Fitting a helical minibinder to a bacterial acyl-CoA thioesterase

One isoleucine on a strand of this bacterial acyl-CoA thioesterase offers a binder two kinds of grip: a greasy side chain to lean on and a backbone available for hydrogen bonding. Around it lie other nonpolar residues, a helix carrying several charges, and a loop bearing a tyrosine. All structures and binding outcomes here are computed predictions, and none comes from an assay.

Target sequence: MHSPIYRRSYRQLVPITVRWGDMDAYGHVNNAMYSRYFETARMKFFESVNIFKYKEGERQAPAIVSATINFRQQVQYPAELEAGIRCVKVGTKSFTVEHHLFRAGTDEVVADGTTVIAWVDYAVGKAVPLPEPLKEVLGSCSR

Starting binder, 89 residues: SNIALLFLFYAQFLAEFLHHLFDRYQEASGEEADEIFEQIEKNFKDFERALERAEALRGTEAYKQLKRRFKAYKKQLKRVRKEEKRRKQ

Here is the predicted structure of the unmutated complex.
């Protein structure tokens, strides 16, 4: 059986301050804003694994193939959240990250999901193996 | 094969990366700002090309959203270019 996800399951948590402008007409964080919060966390994760070092313009670069978001709780301004992201699967040509959004300082999950990133050679138009140094870093992070 | 779909996925990555680069530029100065500005210029051009290569998907909501982000980044880049000229004086 899989254990519940806890905030300490993540080595890094990205703080997210909910702004009044993030509310929809019903007084809760707009569902589209959860995507923006995870976007911020995803870019921080990419920095941490040096993915941008291996990008070569239009030749080889990552591609975001899919992203899922599950909405667990409504959030109202004011709120402080923490976004965790980690690699949970490393394939030959792709990897998968899992992300959770917690109420800051708690294990209360307000949203979660996954993103699949492929490594693509755009000159050929095909997915290609992850650069070996990136694959090594991702492997060490997936525990 | 659906090469347009691959370029749509690439455009999605570039949209997120440009957002990140613009945020970093706001916090940077000196040589770091110069380096980030060069990355913004290069990646904005790549974003434009990726959208051109994904044009067959122009009717999809995903493409339309990326096109809106492209237009917003185009305006933002004009402001950054003016700031770069002022910094270099």
């Amino acid at each position: 059986m899989h254990s519940p996800i806890y905030r300490r399951s993540y080595r890094q948590l990205v703080p997210i301050t909910v702004r009044w402008g993030d509310m929809d007409a019903y007084g809760h964080v707009n569902n589209a804003m959860y995507s923006r919060y995870f976007e911020t966390a995803r870019m921080k994760f990419f920095e941490s694994v040096n993915i941008f070092k291996y990008k070569e313009g239009e030749r080889q670069a990552p591609a975001i193939v899919s992203a899922t978001i599950n909405f667990r709780q409504q959030v109202q301004y004011p709120a402080e959240l923490e976004a965790g992201i980690r690699c949970v699967k490393v394939g030959t040509k792709s990897f998968t990250v899992e992300h959770h959004l917690f109420r800051a300082g708690t294990d209360e999950v307000v949203a979660d999901g996954t993103t699949v990133i492929a490594w693509v050679d755009y000159a050929v138009g095909k997915a290609v193996p992850l650069p070996e140094p990136l694959k090594e870093v991702l492997g060490s992070c997936s525990r | 094969s659906n090469i347009a779909l691959l370029f749509l996925f690439y455009a999605q990555f570039l949209a997120e990366f440009l957002h990140h680069l613009f945020d970093r530029y706001q916090e940077a100065s000196g040589e770091e700002a110069d380096e980030i500005f060069e990355q913004i210029e290069k990646n904005f051009k790549d974003f434009e090309r990726a959208l051109e290569r994904a044009e067959a998907l122009r009717g999809t909501e995903a493409y339309k959203q990326l096109k809106r982000r492209f237009k917003a980044y185009k305006k933002q880049l004009k402001r950054v270019r003016k700031e770069e000229k002022r910094r270099k004086q």

The binder's first helix supplies most of the starting interface. Its Phe9 forms a backbone hydrogen bond with that isoleucine, target Ile64, and its Phe13 lies against target Phe46 and Phe52. The second and third helices add polar contacts. Each round swaps residues on the current lead, the best binder so far, and swaps are carried forward only when predicted binding improves.

Round 1 swaps His19 to Asn on the first helix, where the histidine hydrogen-bonds to target Glu39. The swap is predicted to strengthen binding. Asn19 only grazes target Arg36, while binder Leu6 gains contact with target Lys126. The histidine's bond seems dispensable, though the contacts do not clearly explain the gain. Asn19 is kept.

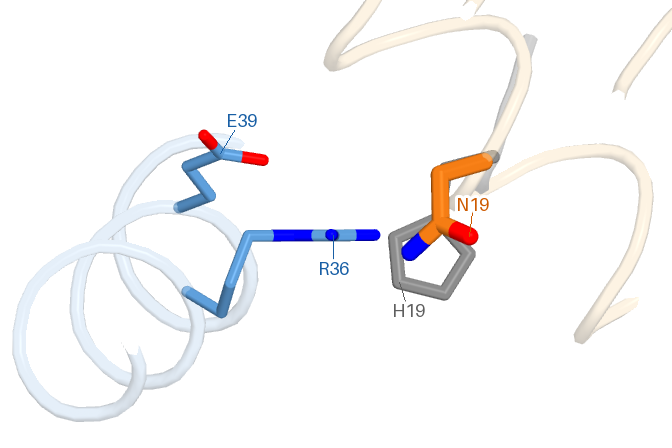
His19 to Asn near target Arg36 and Glu39, with the old side chain gray, the new one orange and target residues blue. Here and below, any dashes link polar atoms that lie close in one sampled model; the discussion ignores those that don't recur across predictions.

Round 2 swaps Arg69 to Glu on the third helix. The arginine forms a salt bridge with target Glu39 while lying close to target Arg36. The variant's predicted affinity sinks far below that of the current lead. No reliable pose emerges, so new contacts cannot be described. Reversing the charge plausibly turns attraction to Glu39 into repulsion.

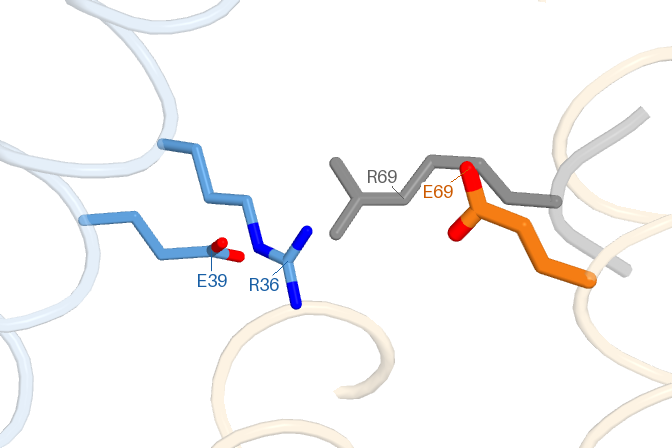
Arg69 to Glu, with target Arg36 and Glu39.

Round 3 pairs Tyr10 to Met with Gln12 to Trp on the first helix. Tyr10 rests on target Ala61 and Tyr122, and Gln12 on target Ile64. With both swaps, computed affinity is greatly decreased. Met10 holds only Tyr122, while Trp12 spreads over target Ile64, Ser66 and Ala67. Either losing the ring at position 10 or adding bulk beside the strand could be responsible.

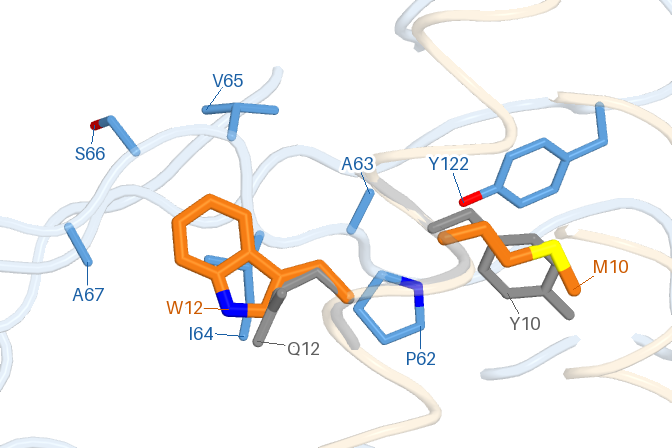
Tyr10 to Met and Gln12 to Trp, with target Pro62 through Ala67 and Tyr122.

Round 4 combines Phe9 to Tyr and His20 to Lys. Phe9 covers target Ala63, Ile64 and Val65; His20, farther along the helix, touches target Met43 and hydrogen-bonds to target Glu47. The pair is predicted to weaken binding sharply. The binder shifts, leaving Tyr9 against Ile64 alone with no backbone bond, while Lys20 meets target Phe52 and pairs with Glu47. The new salt bridge apparently cannot offset the disturbed fit, but this round does not separate the swaps.

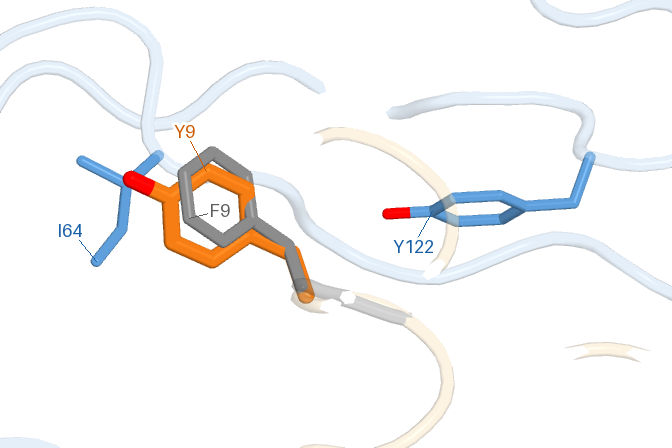
Phe9 to Tyr near target Ile64 and Tyr122, with the old binder laid onto the new pose.

Round 5 swaps Arg24 to Met, at a first-helix position that forms a salt bridge with target Glu47. The variant's modelled affinity falls below the current lead's. Met24 scarcely reaches the glutamate, which suggests that the positive charge is what makes this position useful.

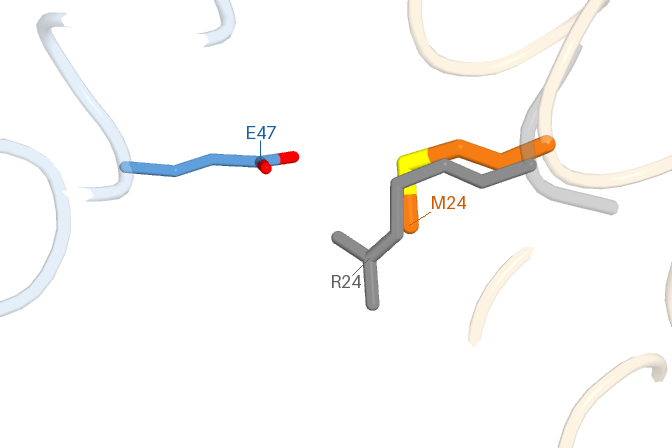
Arg24 to Met, with target Glu47.

Round 6 joins Phe13 to Tyr with His20 to Arg. Phe13 nestles among target Met43, Phe46, Phe52 and Pro62, and His20 meets target Met43 and Glu47. Predicted affinity is much lower for this variant. Tyr13 keeps the same neighbors but brings a hydroxyl into nonpolar surroundings. Arg20 pairs with Glu47 yet sits near the positive target Lys44, and binder Arg24 loses its own bridge to Glu47. Either a buried hydroxyl or crowded charges could account for the loss.

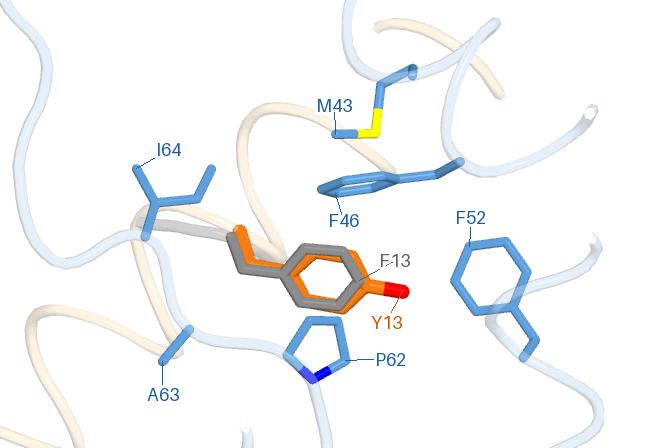
Phe13 to Tyr, with target Met43, Phe46, Phe52 and Pro62 through Ile64.

Round 7 swaps Phe9 to Arg and Glu16 to Lys. Phe9 lies along the target strand; Glu16, on the same helix, bridges to target Arg42 while touching target Met43 and the like-charged Glu39. Together the swaps leave predicted binding about unchanged. The pose shifts: Arg9 leaves the strand and just brushes target Tyr122, Lys16 pairs with Glu39, and binder Phe7 and Tyr10 reach target Arg59. These contacts may compensate for those surrendered.

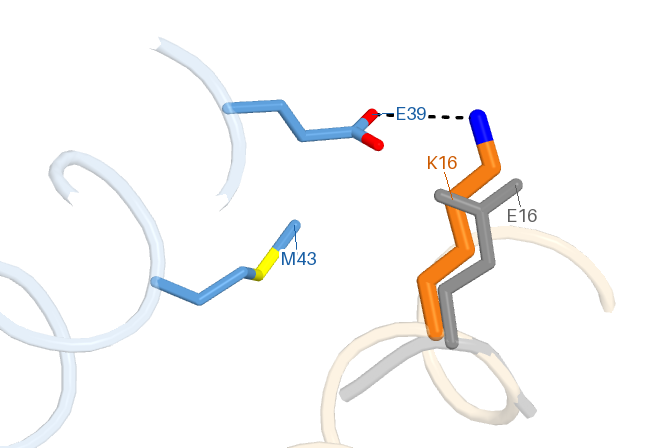
Glu16 to Lys near target Glu39 and Met43, with the old binder laid onto the new pose.

Round 8 makes the Phe9 to Arg swap alone, replacing the ring that covers target Ala63, Ile64 and Val65. Expected affinity drops far below the current lead's. Arg9 retains only Val65, and the backbone bond disappears. A flexible, charged side chain seems ill suited to this nonpolar stretch, so the previous result probably depends on Lys16 and the altered pose.

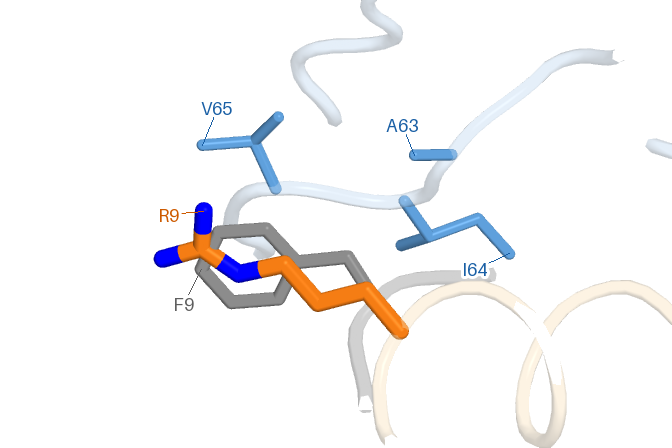
Phe9 to Arg, with target Ala63, Ile64 and Val65.

Round 9 swaps Phe7 to Met, where the first helix leans on Tyr122 of the target loop. Computed affinity roughly matches that of the current lead. Met7 keeps the contact, and binder Arg53 gains a hydrogen bond to the Tyr122 backbone. An aromatic ring appears unnecessary at position 7.

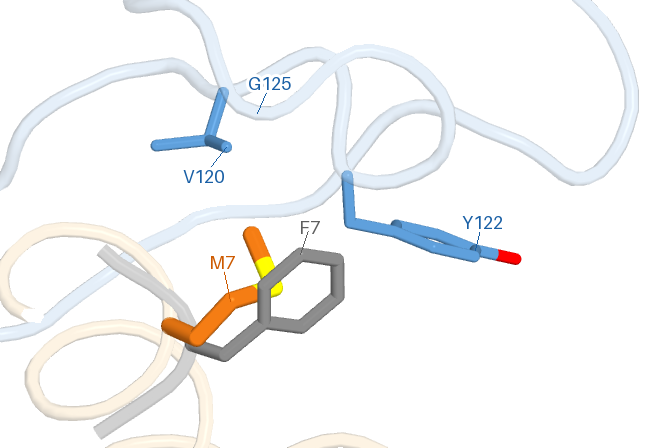
Phe7 to Met, with target Val120, Tyr122 and Gly125.

Round 10 pairs Ile3 to Pro with Phe7 to Leu. Ile3 only skims target Gly125, and Phe7 rests on target Tyr122. The pair strengthens predicted binding. Pro3 settles against Gly125, Leu7 touches both Tyr122 and Gly125, and Arg53 on the binder's second helix hydrogen-bonds to the backbone of target Tyr122 and Ala123. Proline is often tolerated in a helix's first turn, and smaller side chains may let the loop nestle closer. Both swaps are kept, though neither can be credited alone.

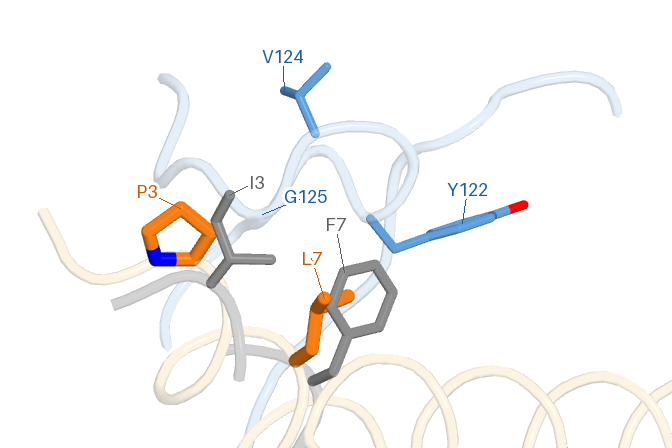
Ile3 to Pro and Phe7 to Leu, with target Tyr122, Val124 and Gly125.

Round 11 combines Glu16 to Ala with Asn43 to Val. Glu16 touches target Glu39 and bridges to target Arg42, while Asn43 on the second helix grazes target Lys55. The variant's predicted affinity sinks far below the current lead's. Ala16 touches target Glu39 and Met43, Val43 finds no lasting partner, and binder Phe9 loses its backbone bond. The missing salt bridge is a likely contributor, although Val43 may share the blame.

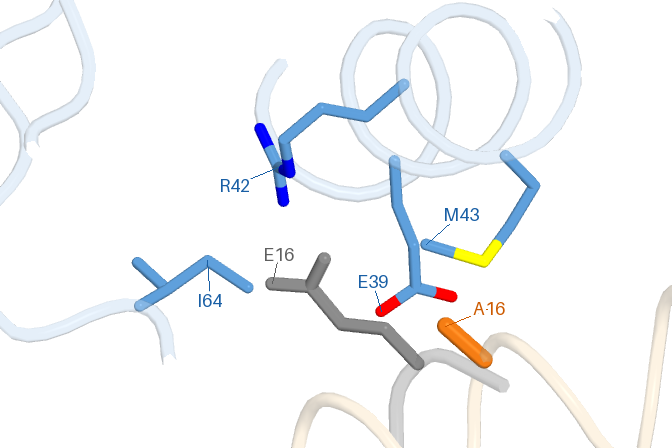
Glu16 to Ala, with target Glu39, Arg42, Met43 and Ile64.

Round 12 swaps Leu6 to Ile and Phe17 to Arg on the first helix. Leu6 lies against target Gly125 and Lys126, and Phe17 against target Met43 and Phe52. Modelled affinity is increased relative to the current lead. Ile6 adds target Val120 to its neighbors, and Arg17 preserves the ring's contacts, presumably through its hydrocarbon stem. A snugger fit at position 6 or a water-friendly tip at position 17 could explain the gain. Both are carried forward.

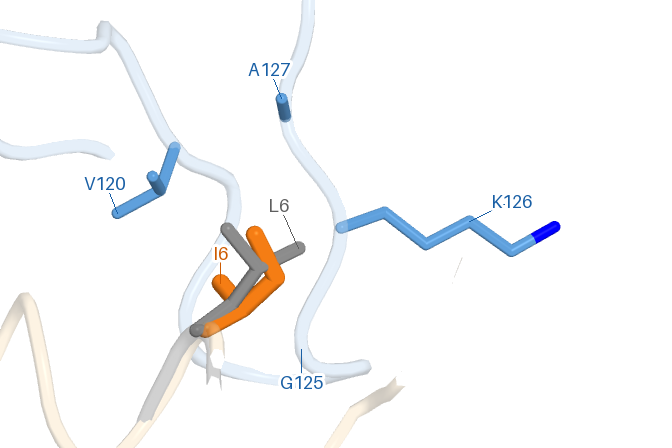
Leu6 to Ile, with target Val120, Gly125, Lys126 and Ala127.

Round 13 swaps His20 to Tyr. The histidine now touches target Met43, Lys44 and Glu47, hydrogen-bonding to the glutamate. The swap leaves predicted binding essentially unchanged. Tyr20 preserves all of this and also reaches target Thr40, so either ring, able to donate a hydrogen bond, seems to serve.

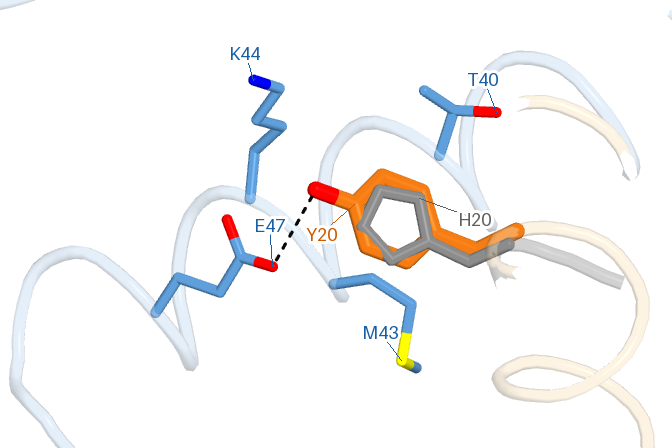
His20 to Tyr, with target Thr40, Met43, Lys44 and Glu47.

Round 14 pairs Ser1 to Ala with Phe9 to Leu. Ser1, at the binder's tip, brushes target Gly125 and Lys126, while Phe9 spans target Ala63 through Val65. Computed affinity falls far below the current lead's. Ala1 makes no stable contact; Leu9 keeps the backbone bond but loses Ala63. Leucine probably covers the strand less well than a flat ring, though its effect is not isolated.

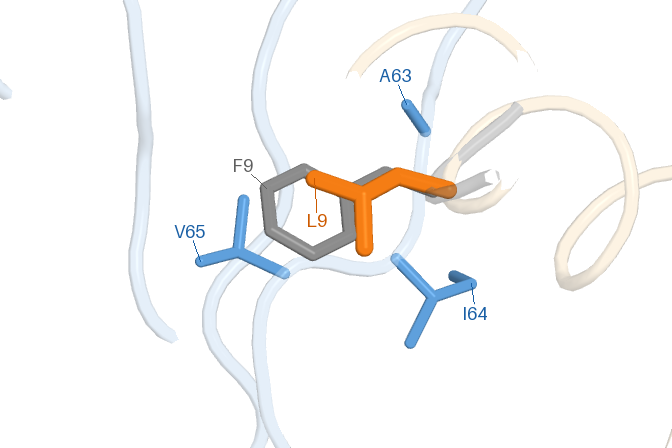
Phe9 to Leu, with target Ala63, Ile64 and Val65.

Round 15 swaps Phe9 to Tyr by itself, over target Ala63, Ile64 and Val65. Predicted affinity is about matched to the current lead. Tyr9 retains those contacts and the backbone bond, so the hydroxyl appears tolerated. This points toward Lys20 as the trouble in round 4, although the current lead has changed since then.

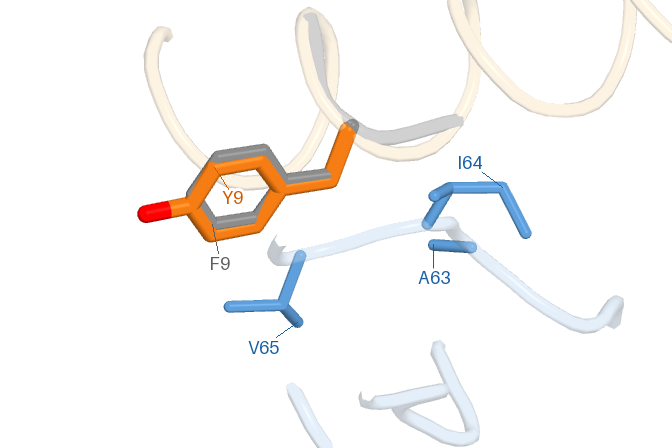
Phe9 to Tyr, with target Ala63, Ile64 and Val65.

Round 16 swaps Asp46 to Leu on the second helix and Ala62 to Arg on the third. Neither old residue steadily touches the target. The pair is predicted to leave binding much as it is. Leu46 grazes target Tyr122, and Arg62 hydrogen-bonds to the backbone of target Ile64 and Val65. Such bonds may only repay the cost of displacing water.

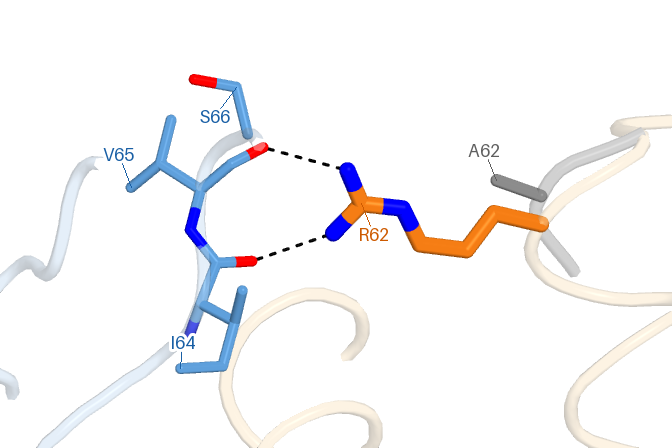
Ala62 to Arg, with target Ile64, Val65 and Ser66.

Round 17 swaps Tyr10 to Phe, where the ring meets target Ala61 and Tyr122. The variant's expected affinity stays about level with the current lead's. Phe10 keeps both partners and adds target Val120, suggesting that the hydroxyl contributes little.

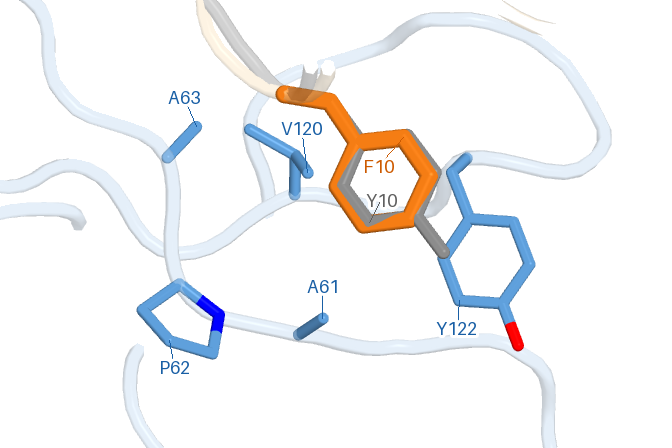
Tyr10 to Phe, with target Ala61 through Ala63, Val120 and Tyr122.

Round 18 combines Phe9 to Tyr with Gln65 to Asn. Phe9 lies on the target strand, while Gln65 on the third helix has no regular partner. Modelled affinity is close to that of the current lead. Tyr9 again reproduces the phenylalanine's contacts and Asn65 stays uninvolved, so the target likely meets much the same surface.

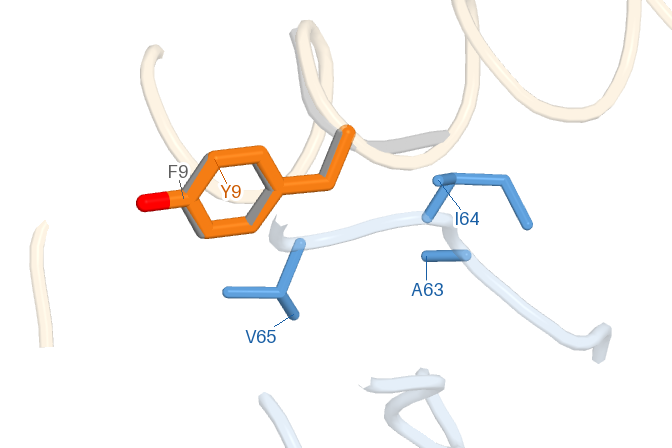
Phe9 to Tyr beside target Ala63, Ile64 and Val65.

Round 19 pairs His20 to Tyr with Gln76 to Glu. His20 sits against target Met43, Lys44 and Glu47, and Gln76 makes no sustained contact. The swaps leave computed binding about the same. Tyr20 again bonds to Glu47 and adds target Thr40, Glu76 engages nothing on the target, and binder Arg17 slips off target Phe52. The larger ring seems to bring no net benefit.

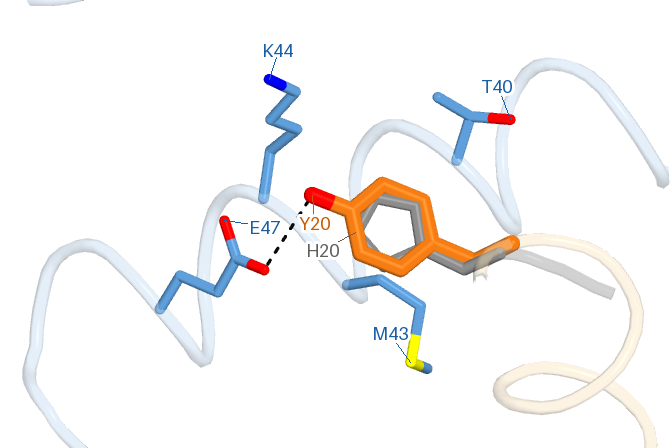
His20 to Tyr beside target Thr40, Met43, Lys44 and Glu47.

The best design overall comes from round 12 and carries Ile3 to Pro, Leu6 to Ile, Phe7 to Leu, Phe17 to Arg and His19 to Asn. Its predicted binding is far better than the starting binder's, and its interface is modelled with confidence.

Final binder: SNPALILLFYAQFLAERLNHLFDRYQEASGEEADEIFEQIEKNFKDFERALERAEALRGTEAYKQLKRRFKAYKKQLKRVRKEEKRRKQ

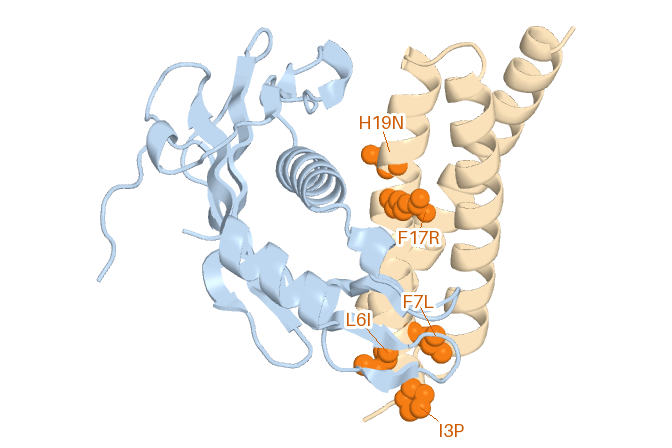
The whole final complex, with the target pale blue, the binder pale orange and side chains that differ from the start as orange spheres.

The predictions favor a binder whose first helix presents an aromatic center. Position 9 suits Phe or Tyr, covering the target strand and bonding to the Ile64 backbone. Position 10 accepts either ring against target Ala61 and Tyr122, and Phe13 fills the nonpolar patch around target Phe46 and Phe52. Toward the target loop, compact nonpolar residues are favored: Pro3 with Leu7, and Ile6, which arrives together with Arg17 farther along the helix.

Along the target's charged helix, the predictions favor matched partners: binder Glu16 with target Arg42, binder Arg24 with target Glu47, and binder Arg69 with target Glu39. Asn suits binder position 19, and His or Tyr position 20. They disfavor reversing the charge at 69, removing it at 24, or placing Arg alone at 9. On the less certain evidence of paired swaps, they also disfavor Leu at 9, Met at 10, Trp at 12, Tyr at 13, Ala at 16, and Lys or Arg at 20. Extra contacts at the margins do not necessarily raise predicted affinity.